User: The target is inosine 5'-monophosphate dehydrogenase from Planctomycetaceae, possibly a single domain of it.

Target sequence: MDKPILAKDIMVTKLITLTPEMDVLDAIGMLLNHRISGAPVLDADYRILGVFSEKCCMDVLIKASYEQLPSSQIFPFMDTQARCISEDTDMLTIAQIFLSTPTRRLPVVSEDRTLLGQISRRDLLQAGNKSLQFRTNIPQEKNLLYLSGIMNREESPIS

Starting minibinder: NERIKRKLLFYKQYDSLTPEQRREFYKIVREEYEKYNSDDSDDGGSLSEEEVEELLEDFLKKIQ

Predicted starting complex, target first:
């Protein structure tokens, strides 16, 4: 009954991913078309090198203001400071990371450092709500109120 | 701006690499990235943009 909930139990595995050689304009288009704020950048061995995000796109615009940008790859613009977690990271540790940083998503990697999936704050909220309902028999809306206080690190846009 | 000058140099240096040299450089960056994203890092260290820029400068010296 009391098994830990781990990153591998929460994560989404169908991901939009990028390569370091991908054209910058194509990568920007992918972020916009899929309505995502960023995506992991993977090498040929499916290991993460960094994240290409909307923030990285600002550096693209800055470079374009100083020189022409007819064709550029995303590697020089990606964020290598992005954090990832192991598949065995427990749910409370994941919650602490989301509470202490502005991170919107956490890539999940194997022991071999290959990308397995990704966890959003929403994914964590859903897993936490289910766990709390099971153990405490608390109505789902009360669980959501508790977890939303933990998870609310950024303004939610109304769209 | 000093950051902008560093970044523009970095972009030029990356553009000077062949595809094969870029793939070798990706392995260098990946290994450094994995050090900072190990579970043993308590301070939440990260591979800074300046560190990546230094890695490329060192790589260029090595391949000359």
């Amino acid at each position: 009954m009391d098994k830990p909930i781990l990153a591998k139990d929460i994560m989404v595995t169908k991901l939009i991913t990028l390569t370091p050689e991908m054209d910058v304009l194509d990568a920007i288009g992918m972020l916009l078309n899929h309505r995502i704020s960023g995506a992991p950048v993977l090498d040929a061995d499916y290991r993460i090198l960094g994240v290409f995000s909307e923030k990285c796109c600002m550096d693209v615009l800055i470079k374009a203001s100083y020189e022409q940008l007819p064709s550029s790859q995303i590697f020089p613009f990606m964020d290598t400071q992005a954090r990832c977690i192991s598949e065995d990271t427990d749910m409370l540790t994941i919650a602490q990371i989301f509470l202490s940083t502005p991170t919107r998503r956490l890539p999940v990697v194997s022991e071999d450092r290959t990308l397995l999936g990704q966890i959003s704050r929403r994914d964590l909220l859903q897993a936490g709500n289910k766990s709390l309902q099971f153990r405490t028999n608390i109505p789902q809306e009360k669980n959501l109120l508790y977890l939303s206080g933990i998870m609310n690190r950024e303004e939610s846009p109304i769209s | 701006n000093e950051r902008i000058k560093r970044k523009l140099l970095f972009y030029k240096q990356y553009d000077s690499l062949t595809p094969e040299q870029r793939r070798e450089f990706y392995k260098i960056v990946r290994e450094e990235y994995e050090k900072y994203n190990s579970d043993d890092s308590d301070d939440g260290g990260s591979l800074s943009e300046e560190e990546v820029e230094e890695l490329l400068e060192d790589f260029l010296k090595k391949i000359q």

Expert: Every structure and binding outcome here comes from computation, not experiment.

User: The first round swaps D15E and E34K. Binder Asp15 grazes target Lys63, while Glu34 salt-bridges target Arg47 and packs against Arg113. Could this tighten the hold?

Expert: Yes, the predicted hold is tighter, and both swaps carry forward. Glu15 salt-bridges target Lys63, despite nearby Glu67. Lys34 only brushes the target, and binder Asn37 loses contacts. Glutamate's longer reach may help, but neither swap is isolated.

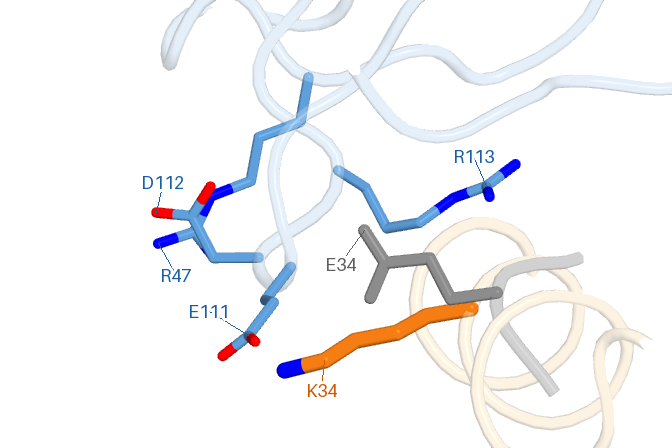
E34K near target Arg47, Glu111, Asp112 and Arg113, with the old side chain gray, the new orange and target residues blue. Only one of the repeated predictions is pictured each time, with dashes for its possible hydrogen bonds; the description keeps to bonds found in a majority of the models.

User: Are R3Y and R22H a downgrade from the best design so far? Binder Arg3 salt-bridges target Asp59, and Arg22 hydrogen-bonds to target Gln73.

Expert: Yes, a large predicted downgrade, with no reliable pose. Tyrosine lacks the charge, and histidine may be too short to reach.

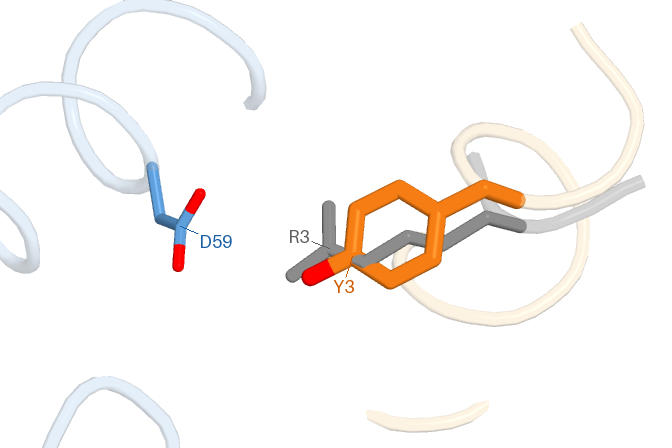
R3Y beside target Asp59.

User: Does Y11N with L47Y outperform the best design so far? Binder Tyr11 packs against target Lys63, Pro76 and Phe77, and Leu47's backbone hydrogen-bonds to target Thr80.

Expert: No, it is predicted to underperform badly, and its placement is uncertain. Small, polar asparagine probably suits that greasy patch poorly, though Tyr47 may contribute.

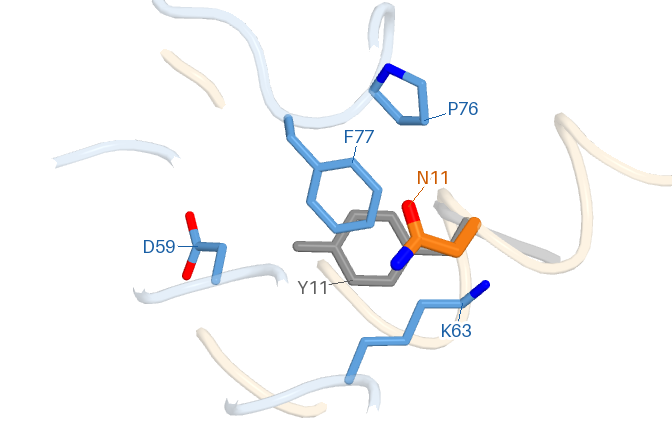
Y11N overlaid on the earlier pose, near target Lys63, Pro76 and Phe77.

User: Do Y14I and L47I diminish binding? Binder Tyr14 hydrogen-bonds to target Gln73 and lies against it, Phe75 and Pro76; Leu47 bonds to target Thr80.

Expert: Yes, predicted binding falls sharply, with no trustworthy pose. Isoleucine at 14 offers neither ring nor hydroxyl, a plausible cause.

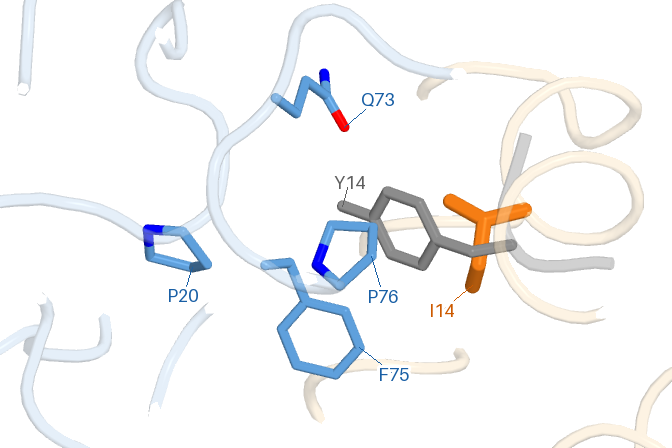
Y14I among target Gln73, Phe75 and Pro76.

User: Could E15P and K34I tighten the hold? Binder Glu15 pairs with target Lys63, and Lys34 skims target residues 111 to 113.

Expert: No, the modelled hold is far looser and the pose unresolved. Proline removes the charge and may distort the first helix.

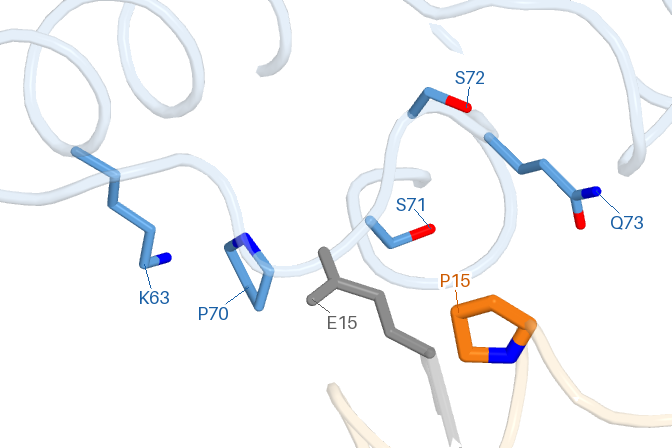
E15P near target Lys63, Ser72 and Gln73.

User: Should I4A with V52M count as a downgrade? Binder Ile4 rests on target Ile62 and Tyr66, and Val52 on target Thr80.

Expert: Yes, a steep one in the prediction, without a dependable pose. Alanine gives up hydrophobic surface, and methionine may be too long for its space.

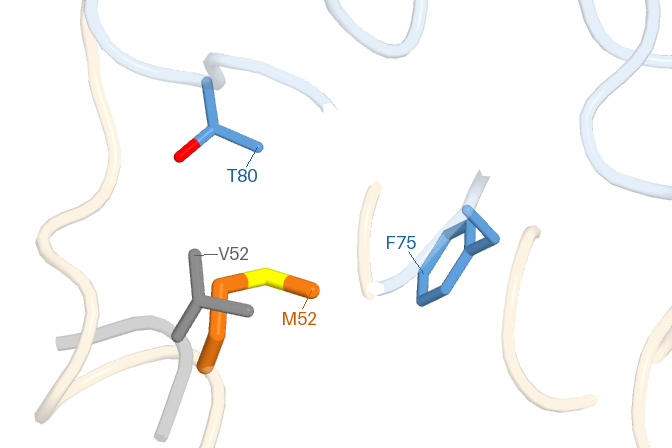
V52M near target Phe75 and Thr80.

User: Do I4M and R30G beat the best design so far? Binder Ile4 touches target Ile62 and Tyr66; Arg30 salt-bridges target Asp43 and Asp45 and lies against like-charged Arg47.

Expert: No, they are predicted to fall far short. Met4 keeps only target Ile62, and Gly30 hardly reaches target Leu49 and Arg113. Losing both salt bridges likely matters, and glycine can weaken a helix.

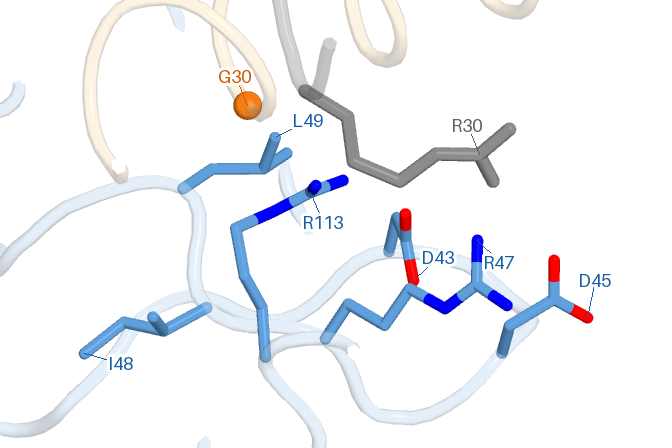
R30G facing target Asp43, Asp45 and Arg47.

User: Is binding diminished by K34D and L47N? Binder Lys34 has only glancing contacts, while Leu47's backbone bonds to target Thr80.

Expert: Yes, greatly, by computation. Asp34 gains a salt bridge with target Arg113, but Asn47 loses the Thr80 bond and just grazes target Gln81. Binder Leu8 and Tyr33 also shed packing. Leucine may hold the loop in position.

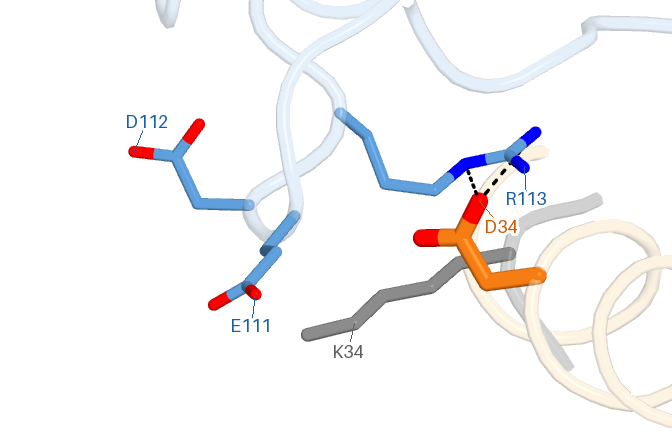
K34D near target Glu111, Asp112 and Arg113.

User: Could L8E and Y26H strengthen the grip? Binder Leu8 packs against target Lys63 and Tyr66, and Tyr26 covers target Pro20, Glu21, Leu49 and Phe75.

Expert: No, the expected grip is much weaker, and no convincing pose emerges. Both swaps make packing residues more polar, which probably costs hydrophobic contact.

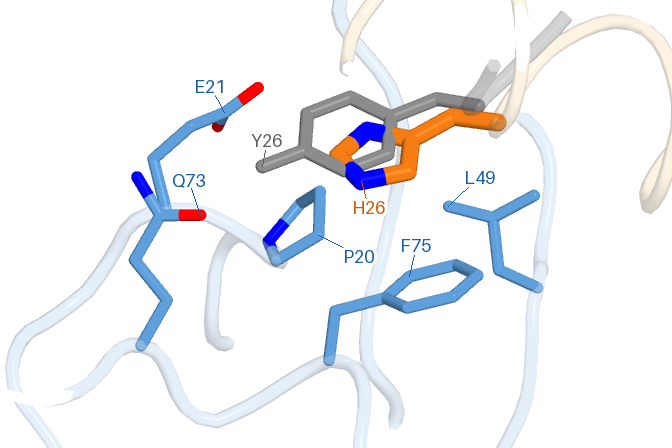
Y26H near target Pro20, Glu21, Leu49 and Phe75.

User: Is N37K with L47I a step down? Binder Asn37 now barely meets target Arg113, and Leu47 bonds to target Thr80.

Expert: Yes, a big predicted step down, with the placement in doubt. Lysine might repel target Arg113, or isoleucine's branching might reshape the loop.

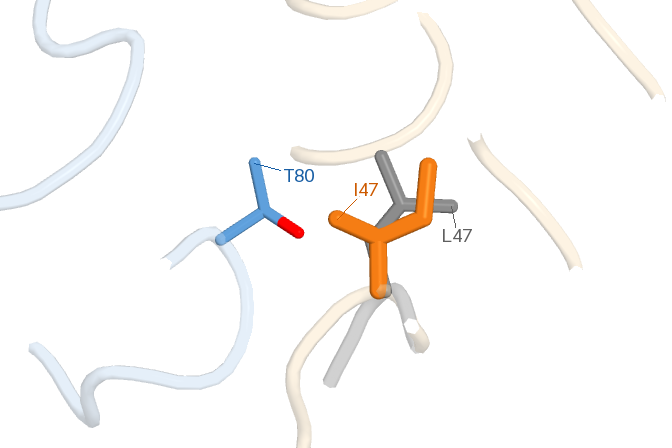
L47I overlaid on the earlier pose, beside target Thr80.

User: Do G44P and S46T outperform the best design so far? In the binder's loop, Gly44 has no steady contact and Ser46 touches target Gln81.

Expert: Yes, they are predicted to outperform it, and both are kept. Pro44 grazes target Arg113, and Thr46 retains Gln81. Such similar contacts explain little; a stiffer loop is one possibility.

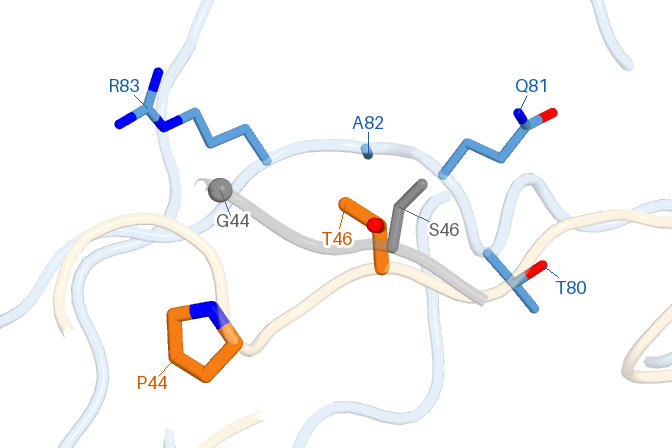
S46T and G44P near target Thr80, Gln81, Ala82 and Arg83.

User: Do R30Y and Y33F weaken binding? Binder Arg30 bridges target Asp43 and Asp45. Tyr33 hydrogen-bonds to the target's backbone at Leu49 and Thr80, and packs against Leu49 and Arg113.

Expert: Yes, modelled binding is far weaker, with no credible pose. Removing both the charge and the hydroxyl probably strips away polar anchors.

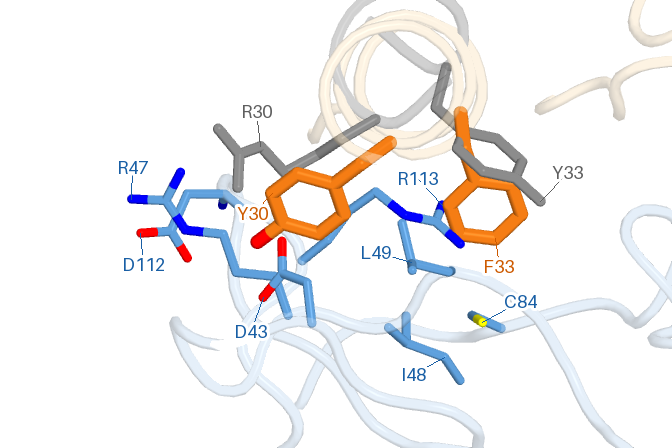
R30Y and Y33F overlaid on the earlier pose, near target Asp43, Arg47, Leu49 and Arg113.

User: Could Y11I and D43E tighten the hold? Binder Tyr11 sits on target Lys63, Pro76 and Phe77; the binder's Asp43 makes no lasting contact.

Expert: Yes, the computed hold is tighter, so both join the best design so far. Ile11 keeps all three contacts, suggesting that hydrophobic bulk suffices, and the longer Glu43 salt-bridges target Arg83. Binder Lys7 also gains a hydrogen bond to target Pro76's backbone, and Pro44 meets target Ile85. Either swap could be responsible.

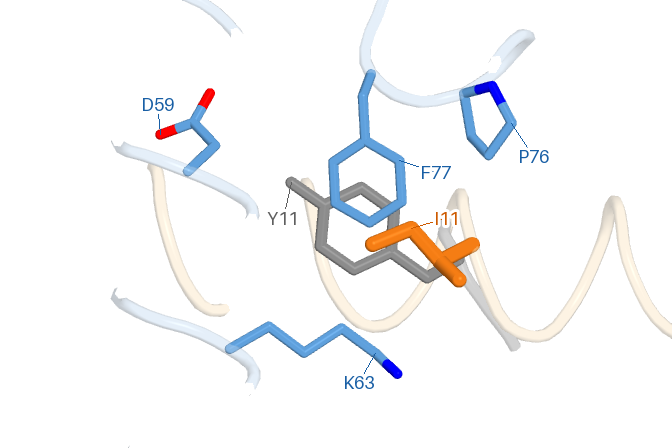
Y11I near target Lys63, Pro76 and Phe77.

User: Are Y33F and E49D a downgrade? Binder Tyr33 bonds to the target's backbone at Leu49 and Thr80, and Glu49 sits near like-charged target Asp59.

Expert: Yes, a large predicted downgrade. Phe33 keeps the packing but loses both hydrogen bonds, a likely cause. Asp49 brushes target Thr80 and Gln81. Binder Arg3 loses its salt bridge, and Lys7 replaces Ile11 against target Lys63.

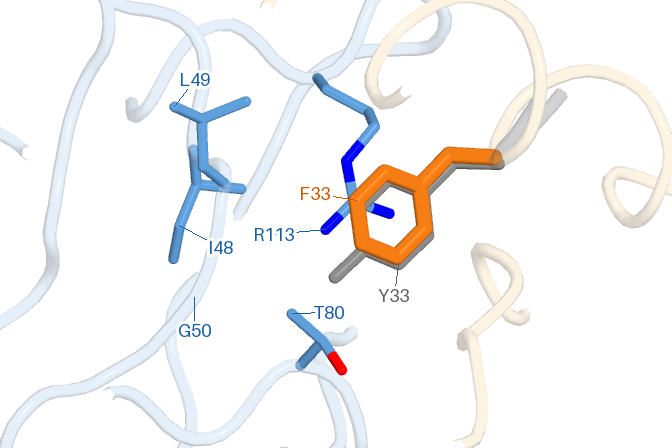
Y33F near target Leu49, Thr80 and Arg113.

User: Does Y33F with G45A outperform the best design so far? Binder Tyr33 makes those same bonds, and Gly45's backbone hydrogen-bonds to target Arg113.

Expert: No, it does far worse in the prediction. Ala45 preserves its bond, while Phe33 again loses both. Binder Arg3's salt bridge goes, and Lys34 nears like-charged target Arg47. Three large drops implicate the hydroxyl, although Y33F never appears alone.

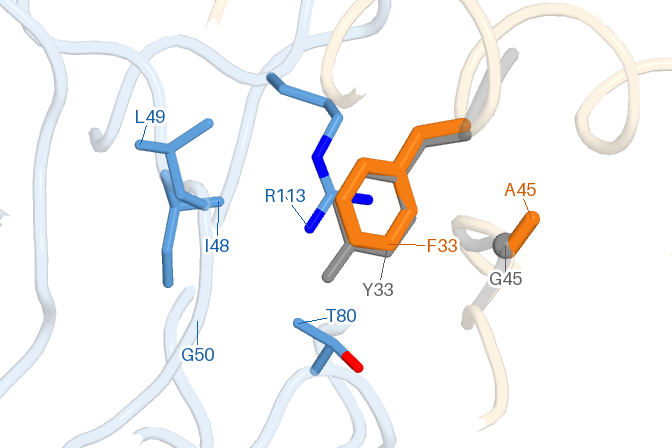
Y33F and G45A, with target Leu49, Thr80 and Arg113.

User: Is binding diminished by Y26Q and K27E? Binder Tyr26 covers target Pro20, Glu21, Leu49 and Phe75, while Lys27 has no stable contact.

Expert: Yes, predicted binding is greatly diminished. Gln26 keeps only Pro20 and Phe75, and Glu27 lands near the target's acidic Asp43. Binder Arg3 and Arg30 each lose a salt bridge, despite some new packing nearby. Reduced coverage and charge repulsion may both contribute.

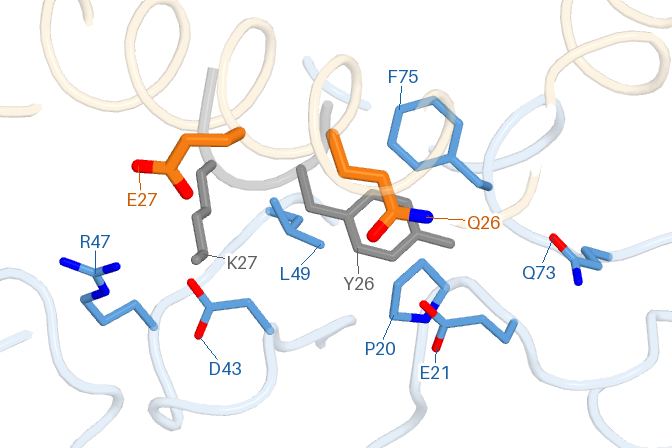
Y26Q and K27E near target Pro20, Glu21, Asp43, Leu49 and Phe75.

User: Which design comes out best?

Expert: The one carrying Y11I, D15E, E34K, D43E, G44P and S46T. It is predicted to bind far better than the start, with a confidently modelled interface.

Final sequence: NERIKRKLLFIKQYESLTPEQRREFYKIVREEYKKYNSDDSDEPGTLSEEEVEELLEDFLKKIQ

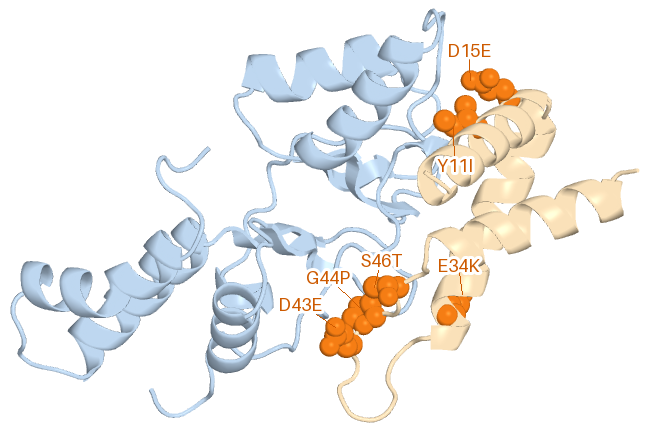
The final complex, with the target pale blue, the binder pale orange and changed side chains as orange spheres.

User: What does this target want from a binder?

Expert: Swaps come in pairs, so single-position preferences are inferences. The predictions favor hydrophobic side chains at binder positions 4, 8 and 11, against target Ile62, Lys63, Pro76 and Phe77. They favor tyrosines at 14 and 26 around target Phe75, and at 33, where the hydroxyl reaches the target's backbone.

Binder arginines suit position 3, facing target Asp59; 22, facing Gln73; and 30, facing Asp43 and Asp45. In the binder's loop, the predictions favor Glu43 opposite target Arg83, Pro44 with Thr46, and Leu47 with its backbone bonded to target Thr80.

They disfavor shrinking the packing residues or making them polar, removing Tyr33's hydroxyl, replacing Leu47, putting proline or glycine into the contacting helices, and placing an acid near target Asp43.